Substitutions in an antibody Fv directed at a phage portal protein

The target is a phage portal protein from Peribacillus, possibly a single domain of it.

Target sequence: MKLAYKYDKNTLQYVPGGDILLNDNDPIPKWYTDNPPVTTGGQGMYKPKFVNGLWEEASENTIPIPPVLPKTEMEILQEDNLALKMAIAEMAEKIESEKIEMMLAVAELAELIKGGA

Starting Fv, with the heavy and light chains each numbered sequentially: VH: DVQLQESGPSLVKPSQTLSLTCSVTGDSITSGEWSWIRKFPGNRLEYMGYVDQDGDTYYNPSLKSRISITRDTSKNQYYLDLNSVTTEDTATYYCANGNGEYWGQGTLVTVSA VL: DIVLTQSPATLSVTPGNSVSLSCRASQSVGVDLHWYQQKSHESPRLLIKYVTMRQSGIPSRFRGRGRGTRFRLSINSVETEDFGMYFCQQDLDDPETFGGGTKLEIK

The two are predicted to dock like this:
Amino acid sequence: MKLAYKYDKNTLQYVPGGDILLNDNDPIPKWYTDNPPVTTGGQGMYKPKFVNGLWEEASENTIPIPPVLPKTEMEILQEDNLALKMAIAEMAEKIESEKIEMMLAVAELAELIKGGA
Amino acid sequence: DVQLQESGPSLVKPSQTLSLTCSVTGDSITSGEWSWIRKFPGNRLEYMGYVDQDGDTYYNPSLKSRISITRDTSKNQYYLDLNSVTTEDTATYYCANGNGEYWGQGTLVTVSA
Amino acid sequence: DIVLTQSPATLSVTPGNSVSLSCRASQSVGVDLHWYQQKSHESPRLLIKYVTMRQSGIPSRFRGRGRGTRFRLSINSVETEDFGMYFCQQDLDDPETFGGGTKLEIK
Repeated sequence: MKLAYKYDKNTLQYVPGGDILLNDNDPIPKWYTDNPPVTTGGQGMYKPKFVNGLWEEASENTIPIPPVLPKTEMEILQEDNLALKMAIAEMAEKIESEKIEMMLAVAELAELIKGGA
Repeated sequence: DVQLQESGPSLVKPSQTLSLTCSVTGDSITSGEWSWIRKFPGNRLEYMGYVDQDGDTYYNPSLKSRISITRDTSKNQYYLDLNSVTTEDTATYYCANGNGEYWGQGTLVTVSA
Repeated sequence: DIVLTQSPATLSVTPGNSVSLSCRASQSVGVDLHWYQQKSHESPRLLIKYVTMRQSGIPSRFRGRGRGTRFRLSINSVETEDFGMYFCQQDLDDPETFGGGTKLEIK
């Protein structure tokens, strides 16, 4: 498993929350890099921009916004698990709705057999 | 303040080449991707292709044998050529930057005999 | 090609009510899913980039959520200026593709 980091195709800035988890043999998609946007000490970079294969940190000397640390593999997997749980819940609601419709159709048919035949 | 403006003919005959120009102000076309998109009658949008910061192009396979996107960095313009048009190419054509933040106003091109 | 399926095709709503628009991708697009608004005789307007990132000048009543293959655009307390077409778009995989759109109209 390897991480890939998204940058915007016009601004070249790191897109926080755009990290994806790939298999080791998967090709890196366009506008992604496997080079993490972190300092040598593993800290987040201030407004990193991906230029010539490297992340450049913005040099703000005023009140900068905090550096953004990319998500870990565990955090991405946890988000995927939540999304799957939500999809399962949505499917369960759909199944229950279709079950109710079927029960109503069966009840209507039963009434027709009793009364109309 | 980035602005894009499409220009070109509004009427093209079948079998001819549709040629459009996108003029960009407020940003350089040597930065990022620059795209062509069209909207058919009935509100269907089709991504046609782009030219990137290195001058490399991508074309939608549905158009690959007929489409060409070129640029002139000295004029800060990029161009669409669509060959061998039919009435099915009647659409509103837009230019836009690659991340979709800025769009031109669109130009309706009708292909009719 | 990644197919984006939007539902419903038409959504009728009384101003002041809230709505949710669905976009479903045929394969994962990660966070490379964007939302556009297009009113009659106008160019598409980028509302939300990368699923959740509201663009400058877009009211906070617009919210995006989702990941992977399932995405929603919520509009809380719809205003009269919100009526028009809404498109999702992916740019993870070439060719970039758009959904078929949802028309938001007054009930």

All structures and binding outcomes described here come from computation, and none has been measured.

Step 1. With leucine in place of heavy Glu33 and phenylalanine in place of light Leu92, predicted binding is much stronger. Heavy Leu33 gives up the glutamate's salt bridges to target Lys9 and Lys30, but still packs against Lys9 and Trp31, while light Asp94 now pairs with Lys30. Light Phe92 extends the leucine's contact with target Tyr32 to Ile20 and Pro29. Better nonpolar packing may explain the gain, although neither substitution is tested alone. This becomes the working design.

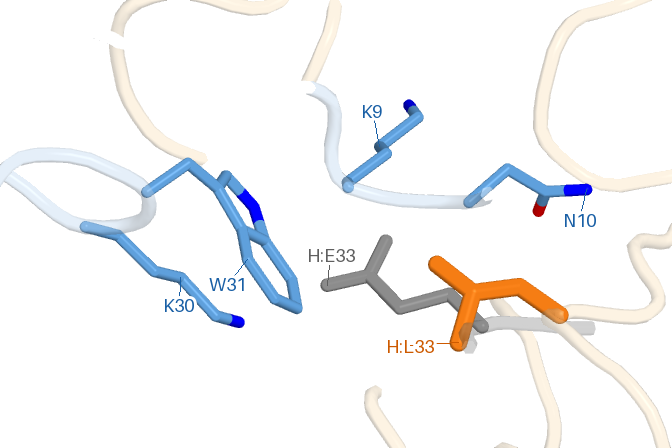
Leucine in place of heavy Glu33, near target Lys9, Asn10, Lys30 and Trp31, with the old side chain gray, the new one orange and target residues blue. These views use one predicted model apiece and draw its polar contacts as dashes; the text follows the consensus of the predictions, so the two can differ.

Step 2. Proline replaces light Asp91 and leucine replaces light Phe92, and predicted affinity falls sharply. The proline cannot keep the aspartate's salt bridge to target Lys9, and the leucine finds no lasting contact where the ring covered Ile20, Pro29 and Tyr32. The loop thus loses both a charge pair and a packing surface. The working design is unchanged.

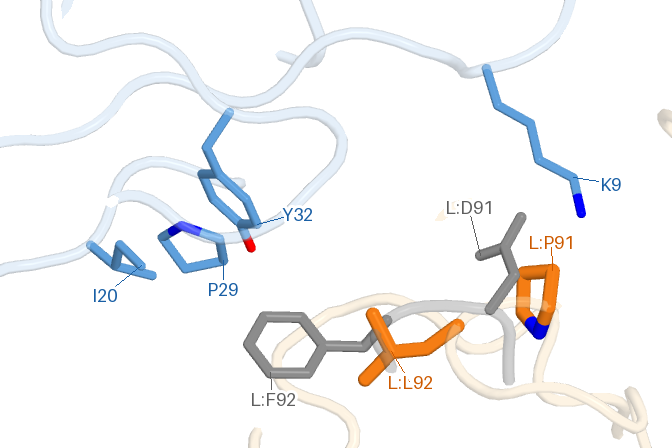
Proline at light 91 and leucine at light 92, with target Lys9, Ile20, Pro29 and Tyr32.

Step 3. Valine in place of light Asp32, together with aspartate in place of light Glu96, makes predicted binding far weaker. Asp32 had formed a salt bridge with target Lys6 and a hydrogen bond with Tyr32, and Glu96 had paired with Lys9. Valine removes one charge and aspartate shortens the reach of the other, but the variant cannot be placed reliably on the target, so its contacts are unknown. Both are discarded.

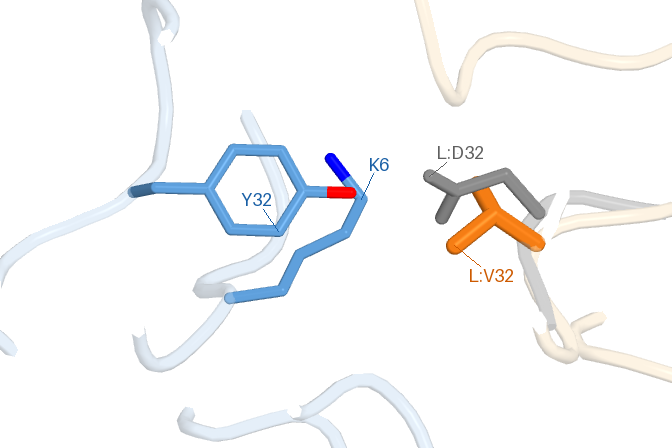
Valine in place of light Asp32, with target Lys6 and Tyr32.

Step 4. The heavy chain receives tyrosine in place of Gly32, phenylalanine in place of Leu33 and arginine in place of Asn99. Predicted affinity decreases. The tyrosine only grazes target Asn10, as glycine did, the phenylalanine reproduces the leucine's contacts, and the arginine adds a salt bridge to target Asp8. These contacts do not explain the decline, and none of the three is kept.

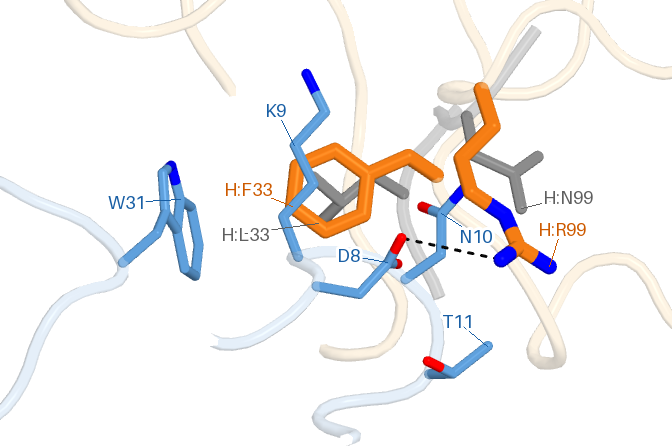
Phenylalanine at heavy 33 and arginine at heavy 99, with target Asp8, Lys9, Asn10, Thr11 and Trp31.

Step 5. With isoleucine in place of heavy Ser28 and tyrosine in place of light Gly30, predicted affinity rises. Neither residue at heavy 28 holds a contact with the target. Light Tyr30, however, lies against Ile20 on a target strand, a nonpolar surface that glycine hardly reached and that light Phe92 now relinquishes. Elsewhere, heavy Tyr50 settles against target Trp31, and heavy Gln53 hydrogen-bonds to the backbone of Lys9 and Asn10. Any of these contacts may contribute, and both substitutions enter the working design.

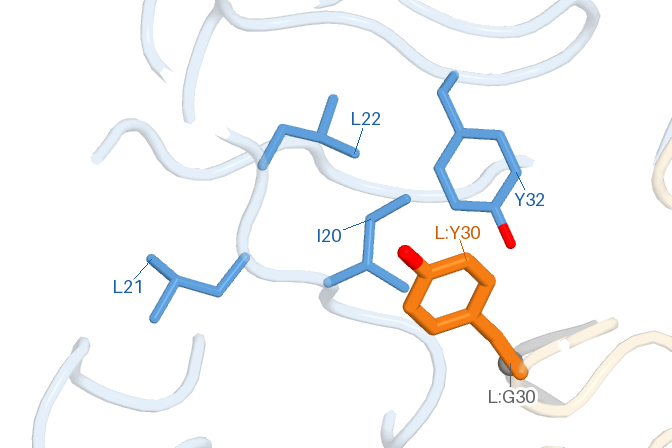
Tyrosine in place of light Gly30, with target Ile20, Leu21, Leu22 and Tyr32.

Step 6. In the light chain, glutamine replaces Val31, glycine replaces Asp91 and asparagine replaces Phe92. Predicted binding is much weaker. Gln31 gains packing on target Gly18, but the salt bridge from position 91 to Lys9 disappears, and Asn92 merely brushes Tyr32 where the ring covered it and Pro29. Light Asp32 also loses its hydrogen bond to Tyr32. As in step 2, losing the acid and ring together appears costly, and the variant is set aside.

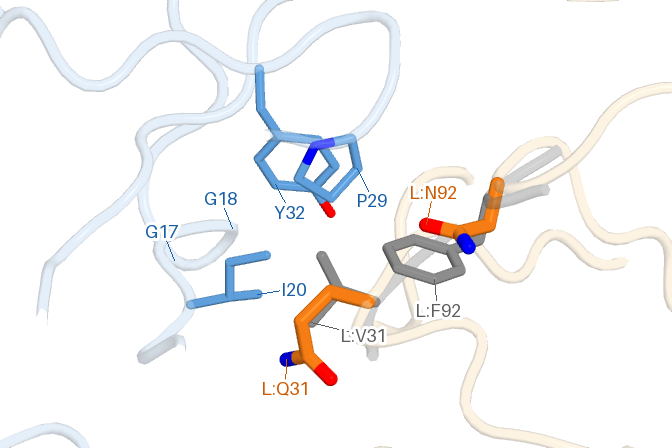
Glutamine at light 31 and asparagine at light 92, with target Gly17, Gly18, Ile20, Pro29 and Tyr32.

Step 7. When glutamate takes the place of heavy Gln53 and serine that of light Tyr50, predicted affinity decreases greatly. The glutamine had hydrogen-bonded to the target backbone at Lys9 and Asn10 and packed on Leu12, whereas glutamate, which lacks the amide donor, makes no stable contact. Serine is probably too short to stand in for a tyrosine that packed on target Lys6 and Val15 and hydrogen-bonded to Asp8. Neither is retained.

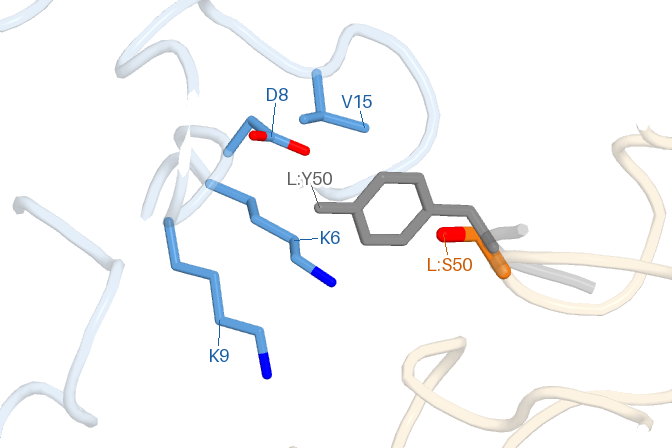
Serine in place of light Tyr50, with target Lys6, Asp8, Lys9 and Val15.

Step 8. Arginine in place of heavy Gly32 and histidine in place of light Tyr30 leave predicted binding about the same. The arginine gains packing on target Asn10 while heavy Asn99 loses it, and the histidine rests on target Ile20 as tyrosine did. Either ring seems able to serve there, though opposing effects could be hidden in the pair. The working design stays as it is.

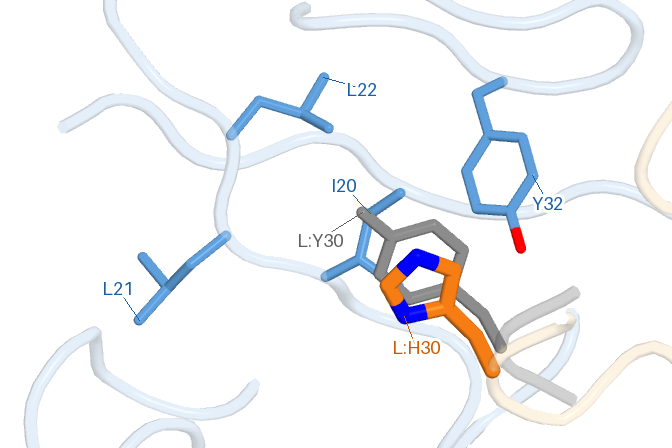
Histidine in place of light Tyr30, with target Ile20, Leu21, Leu22 and Tyr32.

Step 9. Phenylalanine replaces heavy Tyr50 and histidine replaces light Phe92, and predicted affinity falls. Without its hydroxyl, heavy 50 loses the hydrogen bond to target Lys30, and its packing on Trp31 goes too. The smaller, more polar histidine keeps contact with target Pro29 but no longer packs on Tyr32. Either loss could account for the result, and both substitutions are dropped.

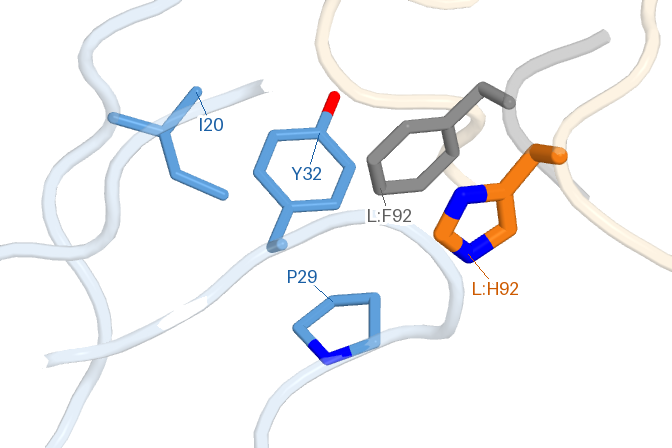
Histidine in place of light Phe92, with target Ile20, Pro29 and Tyr32.

Step 10. With aspartate in place of heavy Asn99 and leucine in place of light Asp32, predicted binding is far weaker. The new aspartate still packs on target Asn10 but brings a negative charge close to Asp8. The leucine packs on target Lys6 and Tyr32, without the former salt bridge and hydrogen bond. Taken with step 3, this suggests that a nonpolar side chain is a poor replacement for the acid at light 32. The pair is not carried forward.

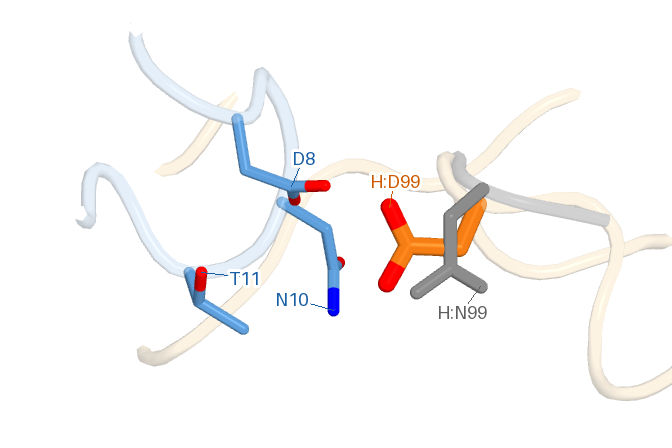
Aspartate in place of heavy Asn99, with target Asp8, Asn10 and Thr11 and the old binder superposed on the new pose.

Step 11. Phenylalanine in place of heavy Asn99, combined with aspartate in place of light Tyr50, makes predicted binding weaker. The phenylalanine packs on target Asp8 and Lys9 instead of Asn10. The aspartate forms a salt bridge with target Lys6, but forfeits the tyrosine's packing on Lys6 and Val15 and its hydrogen bond to Asp8. One charge pair may not make up for a ring that engages three residues. The working design stands.

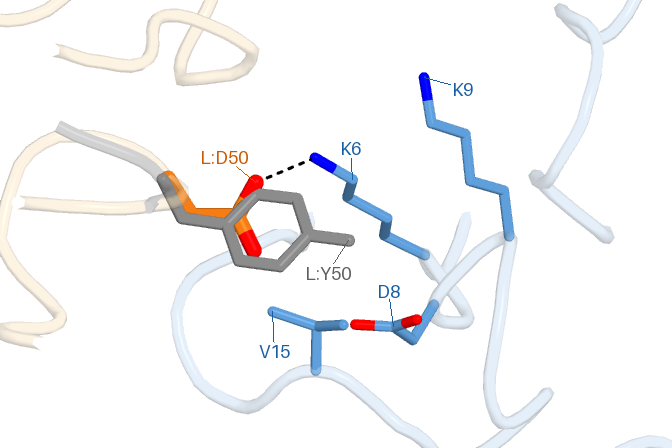
Aspartate in place of light Tyr50, with target Lys6, Asp8, Lys9 and Val15.

Step 12. The heavy chain takes glutamine in place of Gly98 and aspartate in place of Asn99, and predicted affinity decreases. Both new residues hydrogen-bond to target Asn10, but Asp99 again sits near the like charge of Asp8. Heavy Leu33 also loses its contacts with target Lys9 and Asn10, and heavy Tyr50 its bond to Lys30. Repulsion and disturbed neighboring contacts plausibly outweigh the new bonds, and neither substitution is adopted.

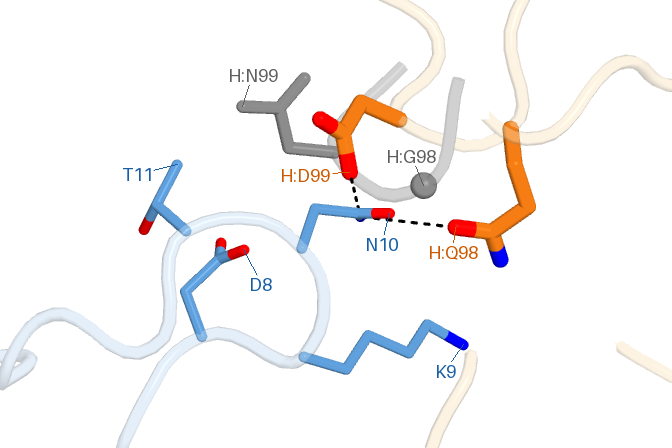
Glutamine at heavy 98 and aspartate at heavy 99, with target Asp8, Lys9, Asn10 and Thr11.

Step 13. With phenylalanine in place of heavy Tyr58 and isoleucine in place of light Val31, predicted affinity is essentially unchanged. Both rings at heavy 58 only skim target Lys30, so the hydroxyl seems to matter little. The longer isoleucine packs on target Gly18, which valine scarcely met, with no evident benefit in this pairing. The working design remains that of step 5.

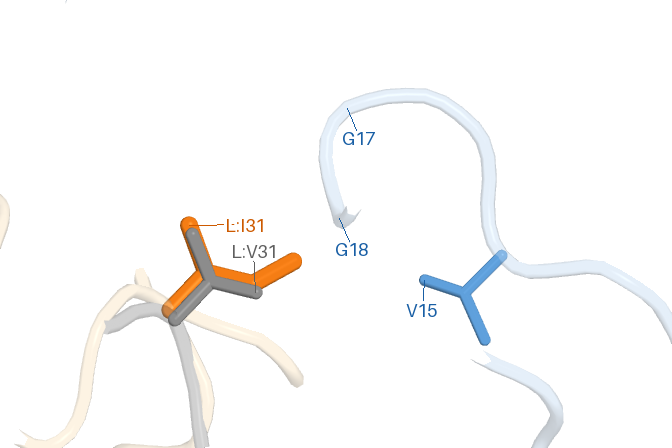
Isoleucine in place of light Val31, with target Val15, Gly17 and Gly18.

Step 14. Histidine replaces heavy Gly32, isoleucine replaces light Val31 and alanine replaces light Val51. Predicted affinity increases. Where glycine had little contact with target Asn10, the histidine both packs against it and forms a hydrogen bond. Ile31 again meets target Gly18, and light 51 has no persistent contact before or after. Tyrosine and arginine at heavy 32 made no such bond, so it is a plausible contributor, though its effect is not isolated. All three join the working design.

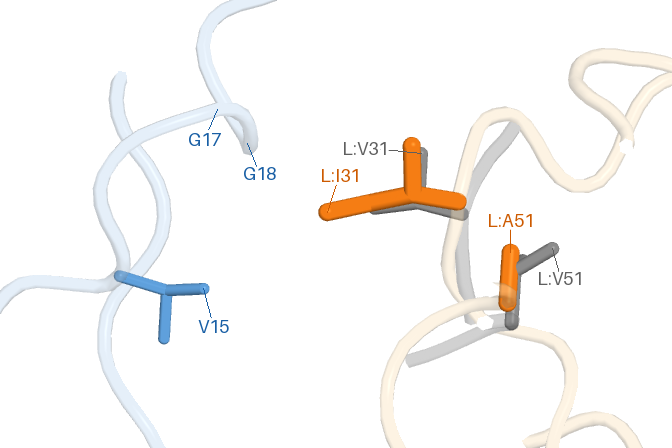
Isoleucine at light 31 and alanine at light 51, with target Val15, Gly17 and Gly18.

Step 15. With tyrosine in place of heavy Asn97 and glycine in place of light Phe92, predicted affinity falls. The tyrosine, like the asparagine, is only marginally in contact with target Asn10, and heavy Gly98 and Asn99 lose their contacts with that residue. Glycine removes the packing of light 92 on target Pro29 and Tyr32, a likely cost even though light Tyr30 now reaches Pro29. Both are discarded.

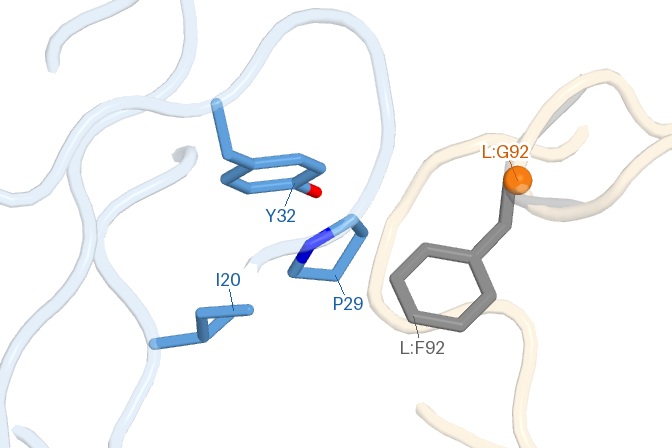
Glycine in place of light Phe92, with target Ile20, Pro29 and Tyr32.

The best design overall is that of step 14, which carries heavy Ile28, His32 and Leu33 and light Tyr30, Ile31, Ala51 and Phe92. Its predicted binding is much stronger than that of the starting Fv, and its interface is modelled with moderate confidence.

Final sequence: VH: DVQLQESGPSLVKPSQTLSLTCSVTGDIITSHLWSWIRKFPGNRLEYMGYVDQDGDTYYNPSLKSRISITRDTSKNQYYLDLNSVTTEDTATYYCANGNGEYWGQGTLVTVSA VL: DIVLTQSPATLSVTPGNSVSLSCRASQSVYIDLHWYQQKSHESPRLLIKYATMRQSGIPSRFRGRGRGTRFRLSINSVETEDFGMYFCQQDFDDPETFGGGTKLEIK

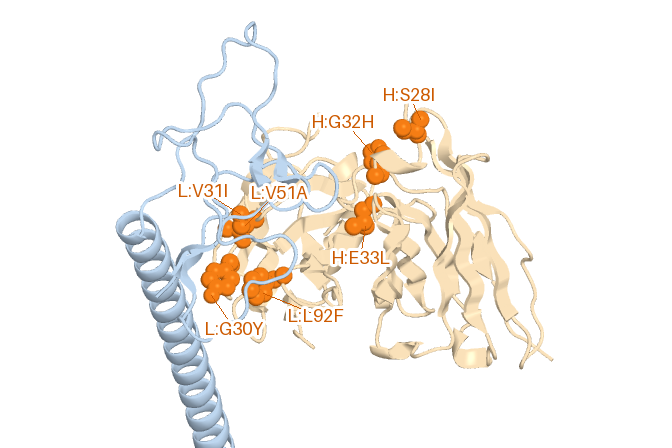
The final complex, with the target pale blue, the binder pale orange and side chains that differ from the start as orange spheres.

The predictions favor a binder that meets the lysines in the target's loops with acids: light Asp32 for Lys6, light Asp91 and Glu96 for Lys9, and light Asp94 for Lys30. Around these they favor nonpolar packing, with light Phe92 on target Pro29 and Tyr32, a ring at light 30 on Ile20, and heavy Leu33 on Lys9 and Trp31. Tyrosine suits position 50 of both chains, where it packs and hydrogen-bonds at once. Target Asn10 is well served by neutral polar partners, heavy His32, Gln53 and Asn99, and by the backbone of heavy Gly98. Light framework Arg67 and Arg72 pair with Glu79, Asp80 and Glu90 on the helical part of the target, although no step tests them.

The predictions disfavor removing the acids at light 32 and 91, replacing the rings at light 50 and 92 with smaller residues, and placing a negative charge near target Asp8. Every variant that replaces heavy Asn99 has weaker predicted binding, even one that gains a salt bridge. Because substitutions are always made in groups, these preferences are inferences, best supported where several steps agree.